# Fitting a minibinder to a leucine-studded helix of RGA4

A leucine on a protein's surface offers nothing to hydrogen-bond with, while a nearby lysine or histidine is costly to bury without a polar partner. The site considered here, on the disease resistance protein RGA4 from Sesamum angustifolium, mixes both kinds of side chain along a helical stretch. A binder has to accommodate the two chemistries at close quarters.

Target sequence: MSIIIVSALVRTVFGTLSSAALREIGAIWGLQDDLESLESVFCTIQLVLQDAEIKQRKSLAIQNWLLKLKDVAYDAENVLDRIATFGLRRRADSERGVQHKLTSFLSGKNPLLFRLKMVHEVRKIKKKLGDIADERLKFHLGEVLWKIDLERHQRAERRVQ

Starting binder: SDEEEFKRHFRAFLDNDDDLDDEEQLRIFYRKFALAIGADPDDPDVLERERRLFQKYAEEYLQ

Folding the sequences together gives this model.
Amino acid sequence: MSIIIVSALVRTVFGTLSSAALREIGAIWGLQDDLESLESVFCTIQLVLQDAEIKQRKSLAIQNWLLKLKDVAYDAENVLDRIATFGLRRRADSERGVQHKLTSFLSGKNPLLFRLKMVHEVRKIKKKLGDIADERLKFHLGEVLWKIDLERHQRAERRVQ
Amino acid sequence: SDEEEFKRHFRAFLDNDDDLDDEEQLRIFYRKFALAIGADPDDPDVLERERRLFQKYAEEYLQ
């Protein structure tokens, strides 16, 4: 019996998406909309994730869906972390001078090739994740309120009575 | 046309998930394209044209 747990990985992806280094490079590379879209789709998936992780015990289809999600989330974290690391190295090199910027992160590799490959990977991941998100609809999964939504829910109850 | 053939090879380069170094992948890409259009892959003029086309389509893709 093998259950698929993705919750911690998704939280890690959100941490990387929130990083200042990634946001800066995203702006320079013209990825702001792609990164915002990616975050939005992960948010949508996160709403049903707890229910999916429970229901996989009785549904191979949900388990396979979680496996696909896990694979895409790993790929997303890997690509986003590589871009964020580039951003951190770029910022550090700027503080130390121009000469260090030329070779520190890329080890002599062509910066255009790195950017091109990373942008392409982000776009591929965005498409895959969108397909996975659309797929969730057929499982009729329940949404789980997070701490923020629970606080709004509790405030709404107080307002009524 | 040579540019349409280049675009096809360029897309294949982007989709390539080989474990090869990016520079080696680029070298292989240039060689494949030159051979596909019947040009000498070691001709400096062919290589320069390929570099210009690569930059053109990379910039277009990154817009």

The structures and outcomes described here all come from computation, and no affinity has been measured. The binder has 63 residues in three helices, and every residue named with a higher number belongs to the target. Each step makes a few swaps in the incumbent, the best design so far, and is compared with it. Swaps carry forward only when the variant becomes the new incumbent.

## Step 1: Asp22→Glu and Tyr61→Phe

Asp22, in the binder's second helix, rests against the target's Leu113. Tyr61, in the third, lies on Leu116 and His120, hydrogen-bonds to His120, and makes a backbone hydrogen bond with Arg123.

Following these swaps, the complex shows impaired predicted binding. Glu22 still meets Leu113. Phe61 adds Val119 but gives up the His120 hydrogen bond, and Phe10 loses touch with Leu116. Those losses may outweigh the gain in this setting, and the starting design remains the incumbent.

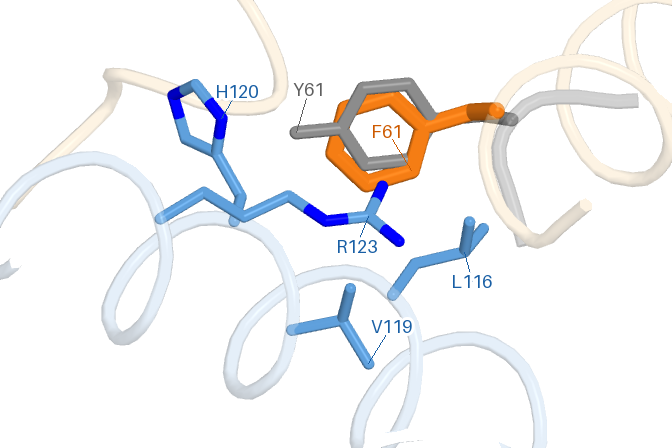
Tyr61→Phe beside Leu116, Val119, His120 and Arg123, with the old side chain gray, the new one orange and target residues blue. These views use one predicted model apiece and draw its polar contacts as dashes; only those that persist from model to model count as bonds in the text.

## Step 2: Phe13→Leu, Asp22→Glu and Asp45→Glu

Phe13, in the first helix, covers Leu113 and Lys117 and has a backbone hydrogen bond with the latter. Asp22 touches Leu113, while Asp45, in the third helix, has no lasting target contact.

This trio seems to enhance predicted affinity. Leu13 keeps only Leu113, Glu22 also retains it, and Glu45 stays clear. Elsewhere, Asp15 gains a salt bridge with Lys124 and Phe54 reaches Leu112. A smaller residue at 13 may let the binder settle more snugly, though no swap is tested alone. All three enter the incumbent.

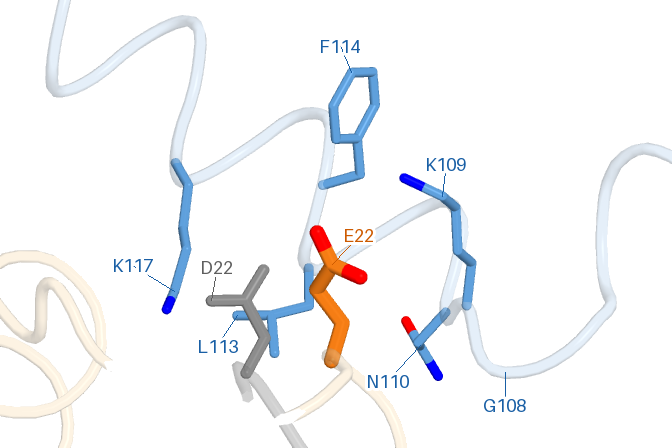
Asp22→Glu among target residues including Asn110, Leu113 and Phe114.

## Step 3: Phe10→Glu and Asp21→Asn

Phe10, in the first helix, presses on Leu116, and the loop residue Asp21 lies against Gly108.

The variant's predicted grip is far looser than before, and no reliable bound arrangement emerges. Glutamate puts a charge where a ring met a leucine, which probably matters more than the modest change to asparagine.

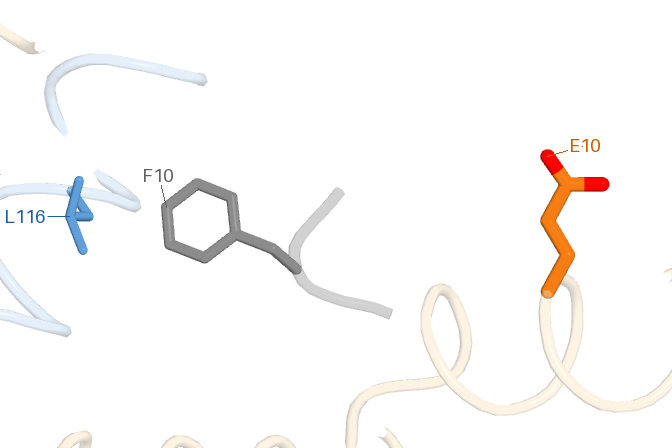
Phe10→Glu near Leu116, with the variant overlaid on the incumbent's pose.

## Step 4: Phe10→Tyr and Ala58→Gly

Both old residues touch Leu116, and Ala58, in the third helix, also meets Leu112.

The pair appears to impair modelled binding severely, leaving the binder's position uncertain. Tyrosine adds a hydroxyl to a greasy contact, while glycine removes a methyl group and tends to destabilize helices. Either could be responsible.

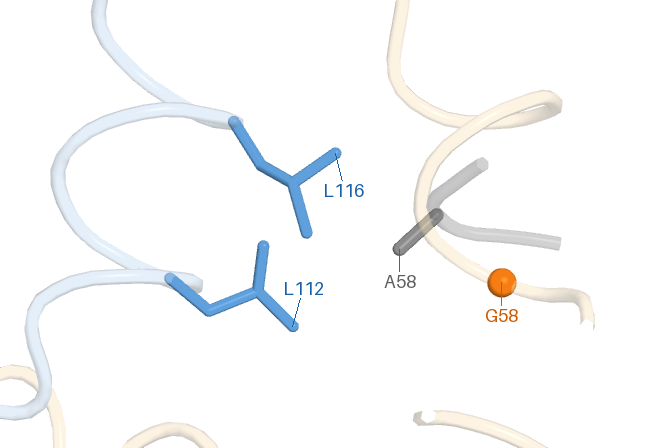
Ala58→Gly near Leu112 and Leu116, superimposed on the incumbent's pose.

## Step 5: Asn16→Phe and Leu26→Asn

Asn16, in a loop, makes a backbone hydrogen bond with Lys117. Leu26, in the second helix, only grazes Asn110 and Leu113.

The predicted outcome is a loss of affinity. The binder shifts, with Phe16 against Lys117 and Asn26 touching Leu113 while hydrogen-bonding to Lys117 and the Gly108 backbone. Phe29 and Tyr30 now reach Leu113, and Tyr30 also meets Phe105, but Leu13 and Glu22 let go of Leu113. The new contacts apparently fail to repay those they displace.

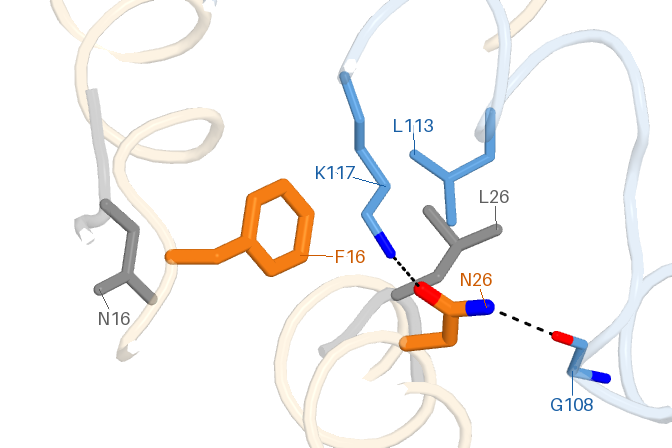
Leu26→Asn and Asn16→Phe with Gly108, Leu113 and Lys117, the old binder overlaid on the new pose.

## Step 6: Gln55→Leu and Tyr61→Phe

Gln55, in the third helix, brushes Leu112. Tyr61 still lies on Leu116 and His120, with its hydrogen bonds to His120 and Arg123.

Following these swaps, the complex shows improved predicted binding, and both join the incumbent. Leu55 is still a glancing contact. Phe61 again trades the His120 hydrogen bond for contact with Val119, while Ala58 slips off Leu112. Unlike in step 1, Phe10 is not dislodged. The value of Phe61 may depend on its company, which now includes Leu13 and Leu55.

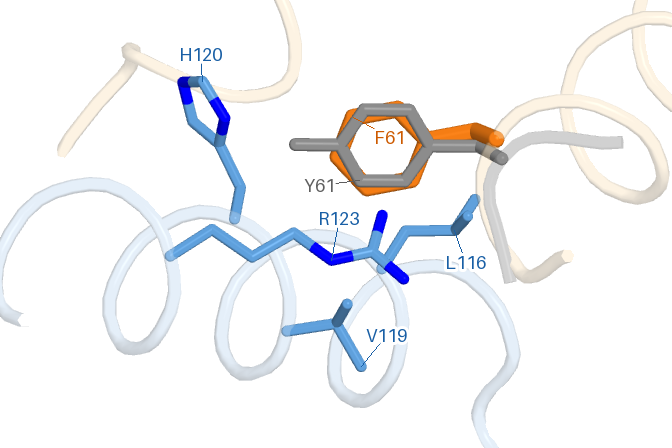
Tyr61→Phe with Leu116, Val119, His120 and Arg123.

## Step 7: Leu14→Ile and Glu22→Phe

Leu14, in the first helix, sits against Leu116 and His120. Glu22 touches Pro111 and Leu113 and hydrogen-bonds to the backbone of Leu112 and Leu113.

These swaps seem to diminish predicted affinity sharply. Ile14 keeps the same partners, and Phe22 meets Leu113 and Phe114, but the Asp15–Lys124 salt bridge disappears. A carboxylate can accept hydrogen bonds from exposed backbone NH groups near the start of a helix. A phenyl ring cannot, which plausibly contributes to the loss.

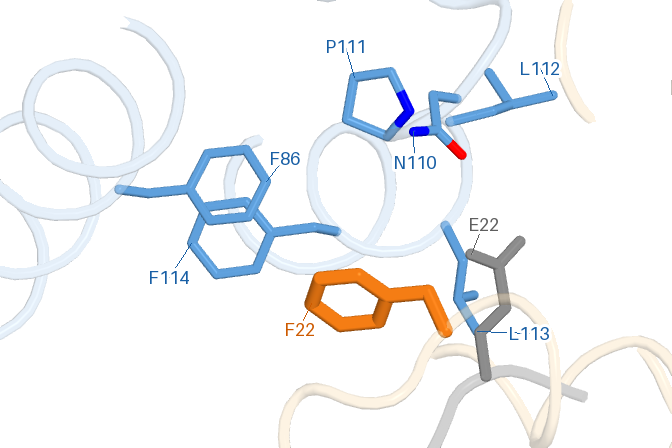
Glu22→Phe with target residues including Pro111, Leu112, Leu113 and Phe114.

## Step 8: Arg11→Ala and Ala58→Gly

Arg11, in the first helix, has no persistent target contact, while Ala58 rests on Leu116.

The variant's computed grip is much looser, with no dependable placement on the target. Gly58 has now appeared in two large losses with different partners, suggesting that alanine's methyl group or its preference for helices matters here.

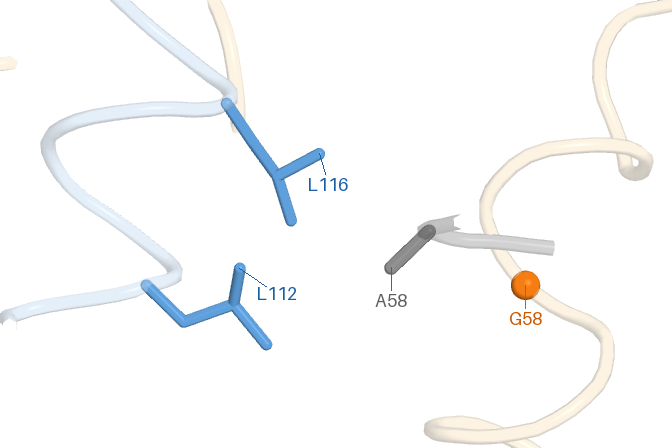
Ala58→Gly beside Leu112 and Leu116, laid over the incumbent's pose.

## Step 9: Leu13→Phe and Phe61→Tyr

Leu13 touches Leu113. Phe61 spans Leu116, Val119 and His120 and keeps the backbone hydrogen bond with Arg123.

Restoring both starting residues appears to impair predicted binding greatly. Phe13 regains Lys117, and Tyr61 recovers its His120 hydrogen bond while leaving Val119. However, Asp15 loses its salt bridge and Glu22 leaves Pro111. The larger side chains may improve their own contacts at the expense of the overall fit.

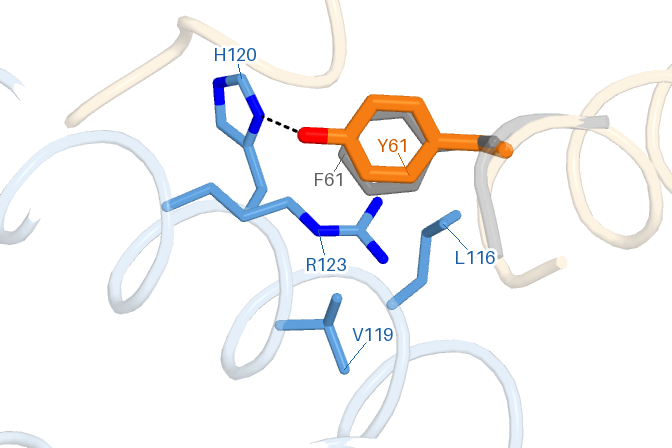
Phe61→Tyr beside Leu116, Val119, His120 and Arg123.

## Step 10: Arg11→Thr, Leu13→Phe and Asp18→Tyr

Of these three positions, only Leu13 holds a steady contact, with Leu113. Asp18 sits in a loop.

The predicted outcome is a large loss of affinity. Thr11 skims His120, Tyr18 skims Lys117, and Phe13 stays on Leu113. Glu22 loses its hydrogen bond to the Leu113 backbone, and Phe54 leaves Leu112. Again Phe13 accompanies lost contacts elsewhere, though its companions may share the blame.

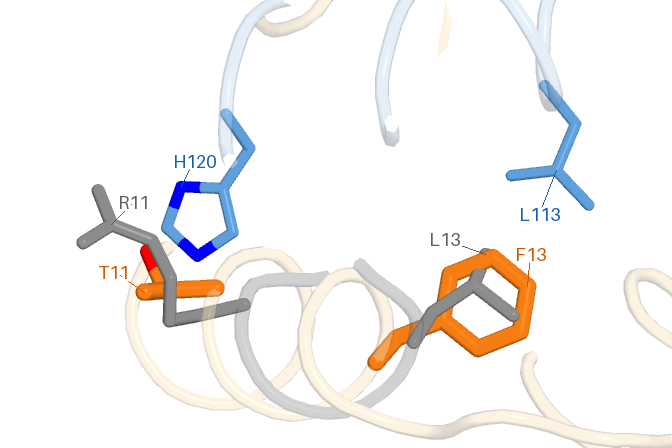
Leu13→Phe and Arg11→Thr with Leu113 and His120.

## Step 11: Phe10→Trp and Leu62→Asn

Phe10 meets Leu116, while Leu62, near the end of the third helix, covers Arg115, Leu116 and Val119.

Following these swaps, the complex shows badly impaired predicted binding. The binder adopts a different pose, with Trp10 on Leu102 and Leu106, hydrogen-bonded to the Leu102 backbone, and Asn62 out of steady contact. Enlarging one partner of Leu116 while making another polar probably spoils the original fit.

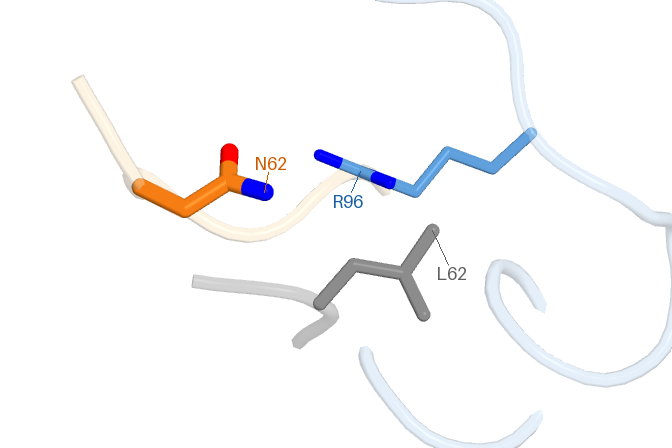
Leu62→Asn with the target's Arg96, the old binder superimposed on the new pose.

## Step 12: Asn16→Tyr, Phe61→Val and Leu62→Trp

Asn16 has its backbone hydrogen bond with Lys117. Phe61 and Leu62 share Leu116 and Val119, and also reach His120 and Arg115, respectively.

The combination seems to diminish predicted affinity drastically, and no trustworthy complex results. Valine may leave a gap just where tryptophan crowds its neighbors, although a contribution from Tyr16 cannot be excluded.

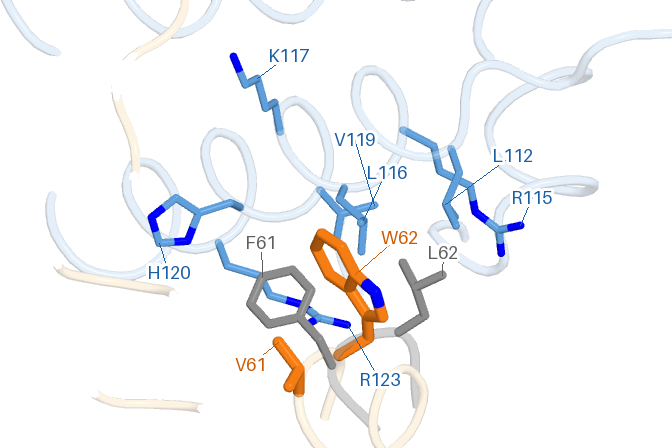
Leu62→Trp and Phe61→Val on the incumbent's pose, near residues including Arg115, Leu116, Val119 and His120.

## Step 13: Glu22→Val and Phe54→Val

Glu22 contacts Pro111, Leu113 and the nearby target backbone. Phe54, in the third helix, covers Leu112 and Leu116.

The variant's modelled grip is far looser, and its position is unresolved. Valine can reproduce neither glutamate's hydrogen bonds nor phenylalanine's reach, so both swaps are plausible causes.

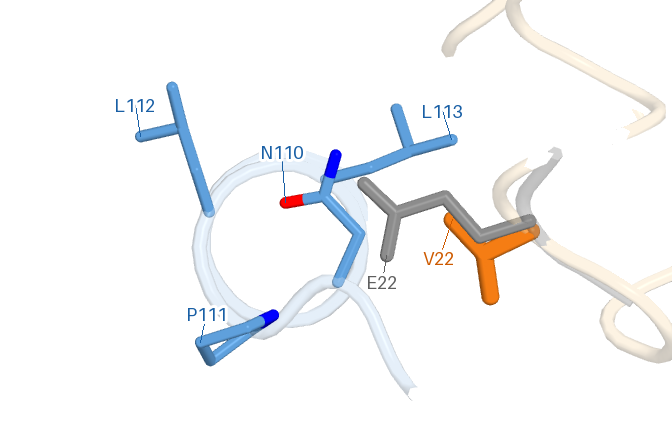
Glu22→Val with Asn110, Pro111, Leu112 and Leu113.

## Step 14: Asp18→Arg and Phe61→Pro

Asp18 has no regular target partner, whereas Phe61 engages Leu116, Val119, His120 and Arg123.

These swaps appear to impair predicted binding heavily. The binder docks differently, with Pro61 against Arg91 and Arg18 still unengaged. Proline removes the ring's broad surface and tends to disrupt a helix, making it the likelier culprit.

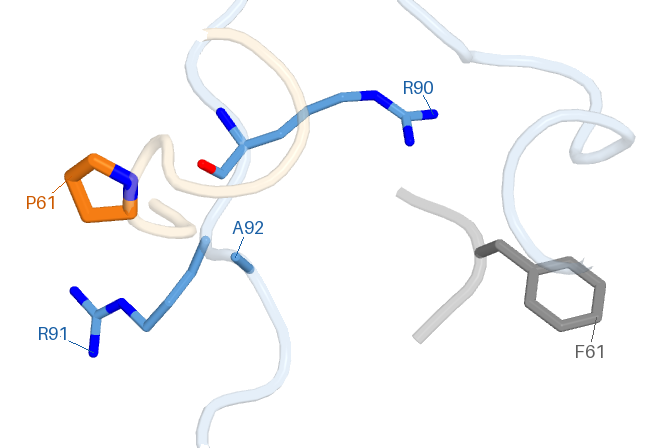
Phe61→Pro near Arg90, Arg91 and Ala92, with the old binder laid over the new pose.

## Step 15: Arg11→Met and Tyr57→Val

Neither Arg11 in the first helix nor Tyr57 in the third touches the target consistently.

The predicted outcome is a gain of affinity, and both swaps enter the incumbent. Met11 only brushes His120 and Val57 makes no steady contact, so the contacts do not explain the gain. Removing a positive charge near a basic surface might help, but Ala11 and Thr11 also did that, in variants that fared badly.

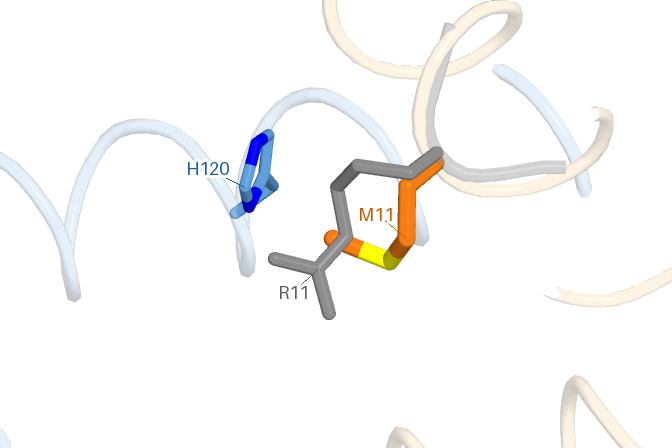
Arg11→Met near His120.

## Step 16: Leu14→Asn, Glu22→Trp and Phe61→Trp

Leu14 and Phe61 both lie on Leu116 and His120, with Phe61 extending to Val119 and Arg123. Glu22 rests against Pro111 and Leu113.

Following these swaps, the complex shows severely impaired predicted binding and no convincing pose. A nonpolar contact turns polar while two bulky indoles arrive, and their effects cannot be separated.

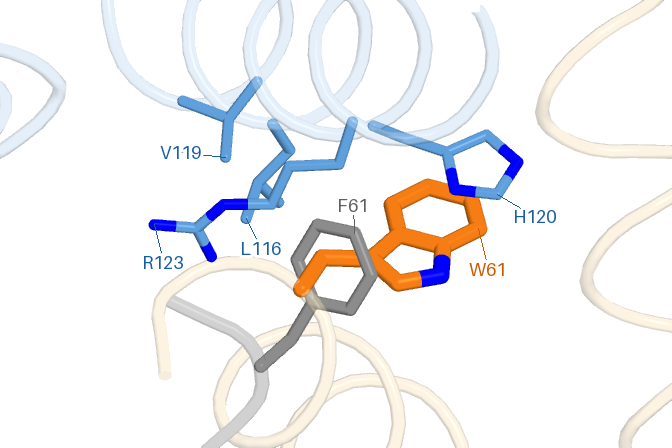
Phe61→Trp with Leu116, Val119, His120 and Arg123.

## Step 17: His9→Met, Asp21→Pro and Lys32→Glu

His9 is in the first helix, Asp21 in a loop and Lys32 in the second helix. None has a stable target contact in the incumbent.

The trio seems to leave predicted affinity about intact. The new residues also stay off the target, probably explaining why even a proline and a charge reversal are tolerated. The incumbent stands.

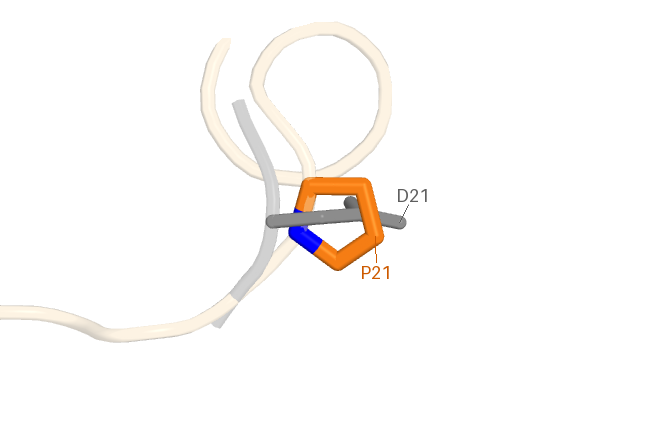
Asp21→Pro, with no target residue close enough to draw.

## Step 18: Phe10→Arg and Leu13→Ile

Phe10 lies on Leu116 and Leu13 on Leu113.

The variant's predicted grip is much looser, without a credible docking position. Arginine brings a charge to a nonpolar contact, and isoleucine's branching may alter the fit. Every replacement of Phe10, whether charged or aromatic, has accompanied a large loss, hinting that both its shape and its nonpolarity matter.

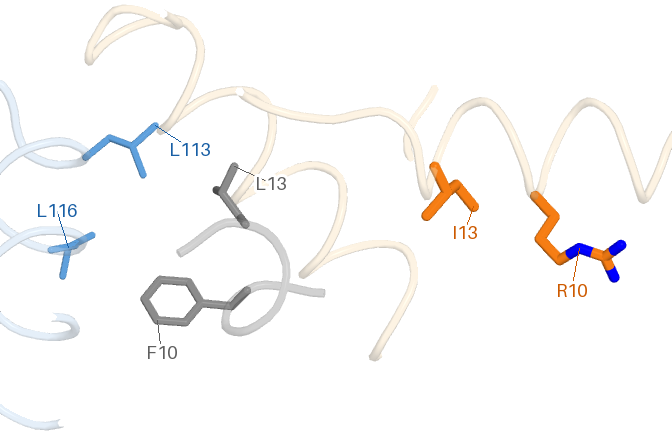
Phe10→Arg and Leu13→Ile near Leu113 and Leu116, overlaid on the incumbent's pose.

## Step 19: Leu13→Phe and Phe61→Tyr

The swaps of step 9 return, now alongside Met11 and Val57. Leu13 touches Leu113, and Phe61 engages Leu116, Val119, His120 and Arg123.

The pair appears to impair predicted binding again, though less severely. Phe13 adds Lys117, while Tyr61 hydrogen-bonds to His120 but abandons Leu116 and Val119. Glu22 moves from Pro111 to Lys109 and Asn110, and Gln25 leaves Leu113. The added hydrogen bonding apparently does not offset the lost nonpolar contacts.

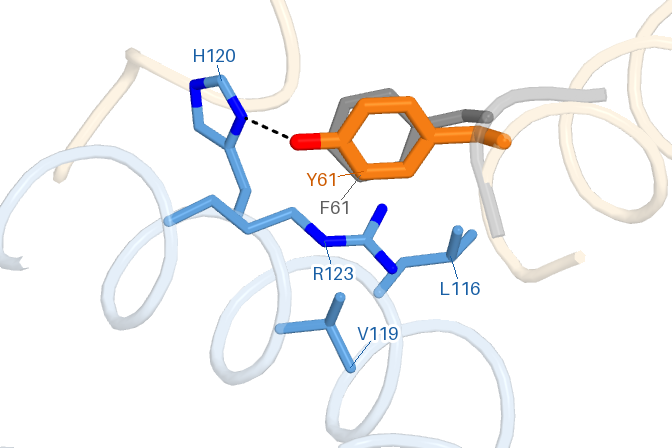
Phe61→Tyr with Leu116, Val119, His120 and Arg123.

## The resulting design

The best design is the incumbent from step 15, which carries Arg11→Met, Phe13→Leu, Asp22→Glu, Asp45→Glu, Gln55→Leu, Tyr57→Val and Tyr61→Phe. It is predicted to bind far better than the start, with a confidently modelled interface.

Final binder: SDEEEFKRHFMALLDNDDDLDEEEQLRIFYRKFALAIGADPDDPEVLERERRLFLKVAEEFLQ

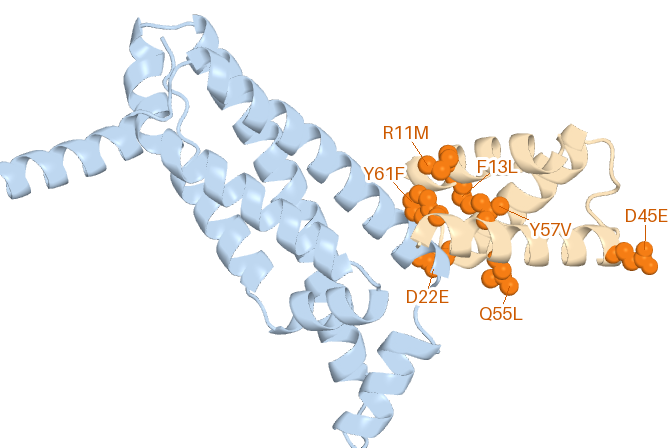
The whole final complex, with the target pale blue, the binder pale orange and side chains that differ from the start as orange spheres.

## What this target wants

The predictions favor a close-fitting nonpolar cluster around the target's Leu116, supplied by the binder's Phe10, Leu14, Phe54, Ala58, Phe61 and Leu62. Phe54 extends it to Leu112, and Phe61 and Leu62 to Val119. A second cluster, of Leu13, Glu22, Gln25 and Leu26, surrounds Leu113. Leucine at 13 and phenylalanine at 61 are favored together over the starting pair, although neither swap is isolated.

Polar groups serve the edges. Asp15 hydrogen-bonds to His120 and pairs with Lys124 despite the nearby Glu121, while Asn16 and Gln25 hydrogen-bond to Lys117. Position 22 appears to suit a carboxylate, since every variant with a hydrophobic residue there fares much worse.

With the caution that swaps always come in groups, the predictions argue against replacing Phe10, putting glycine at 58, shrinking the rings at 54 or 61, or bringing asparagine or tryptophan into the Leu116 cluster. Positions 9, 21 and 32 look more permissive. Above all, they favor preserving the fit around the target's leucines over gaining an extra contact that disturbs it.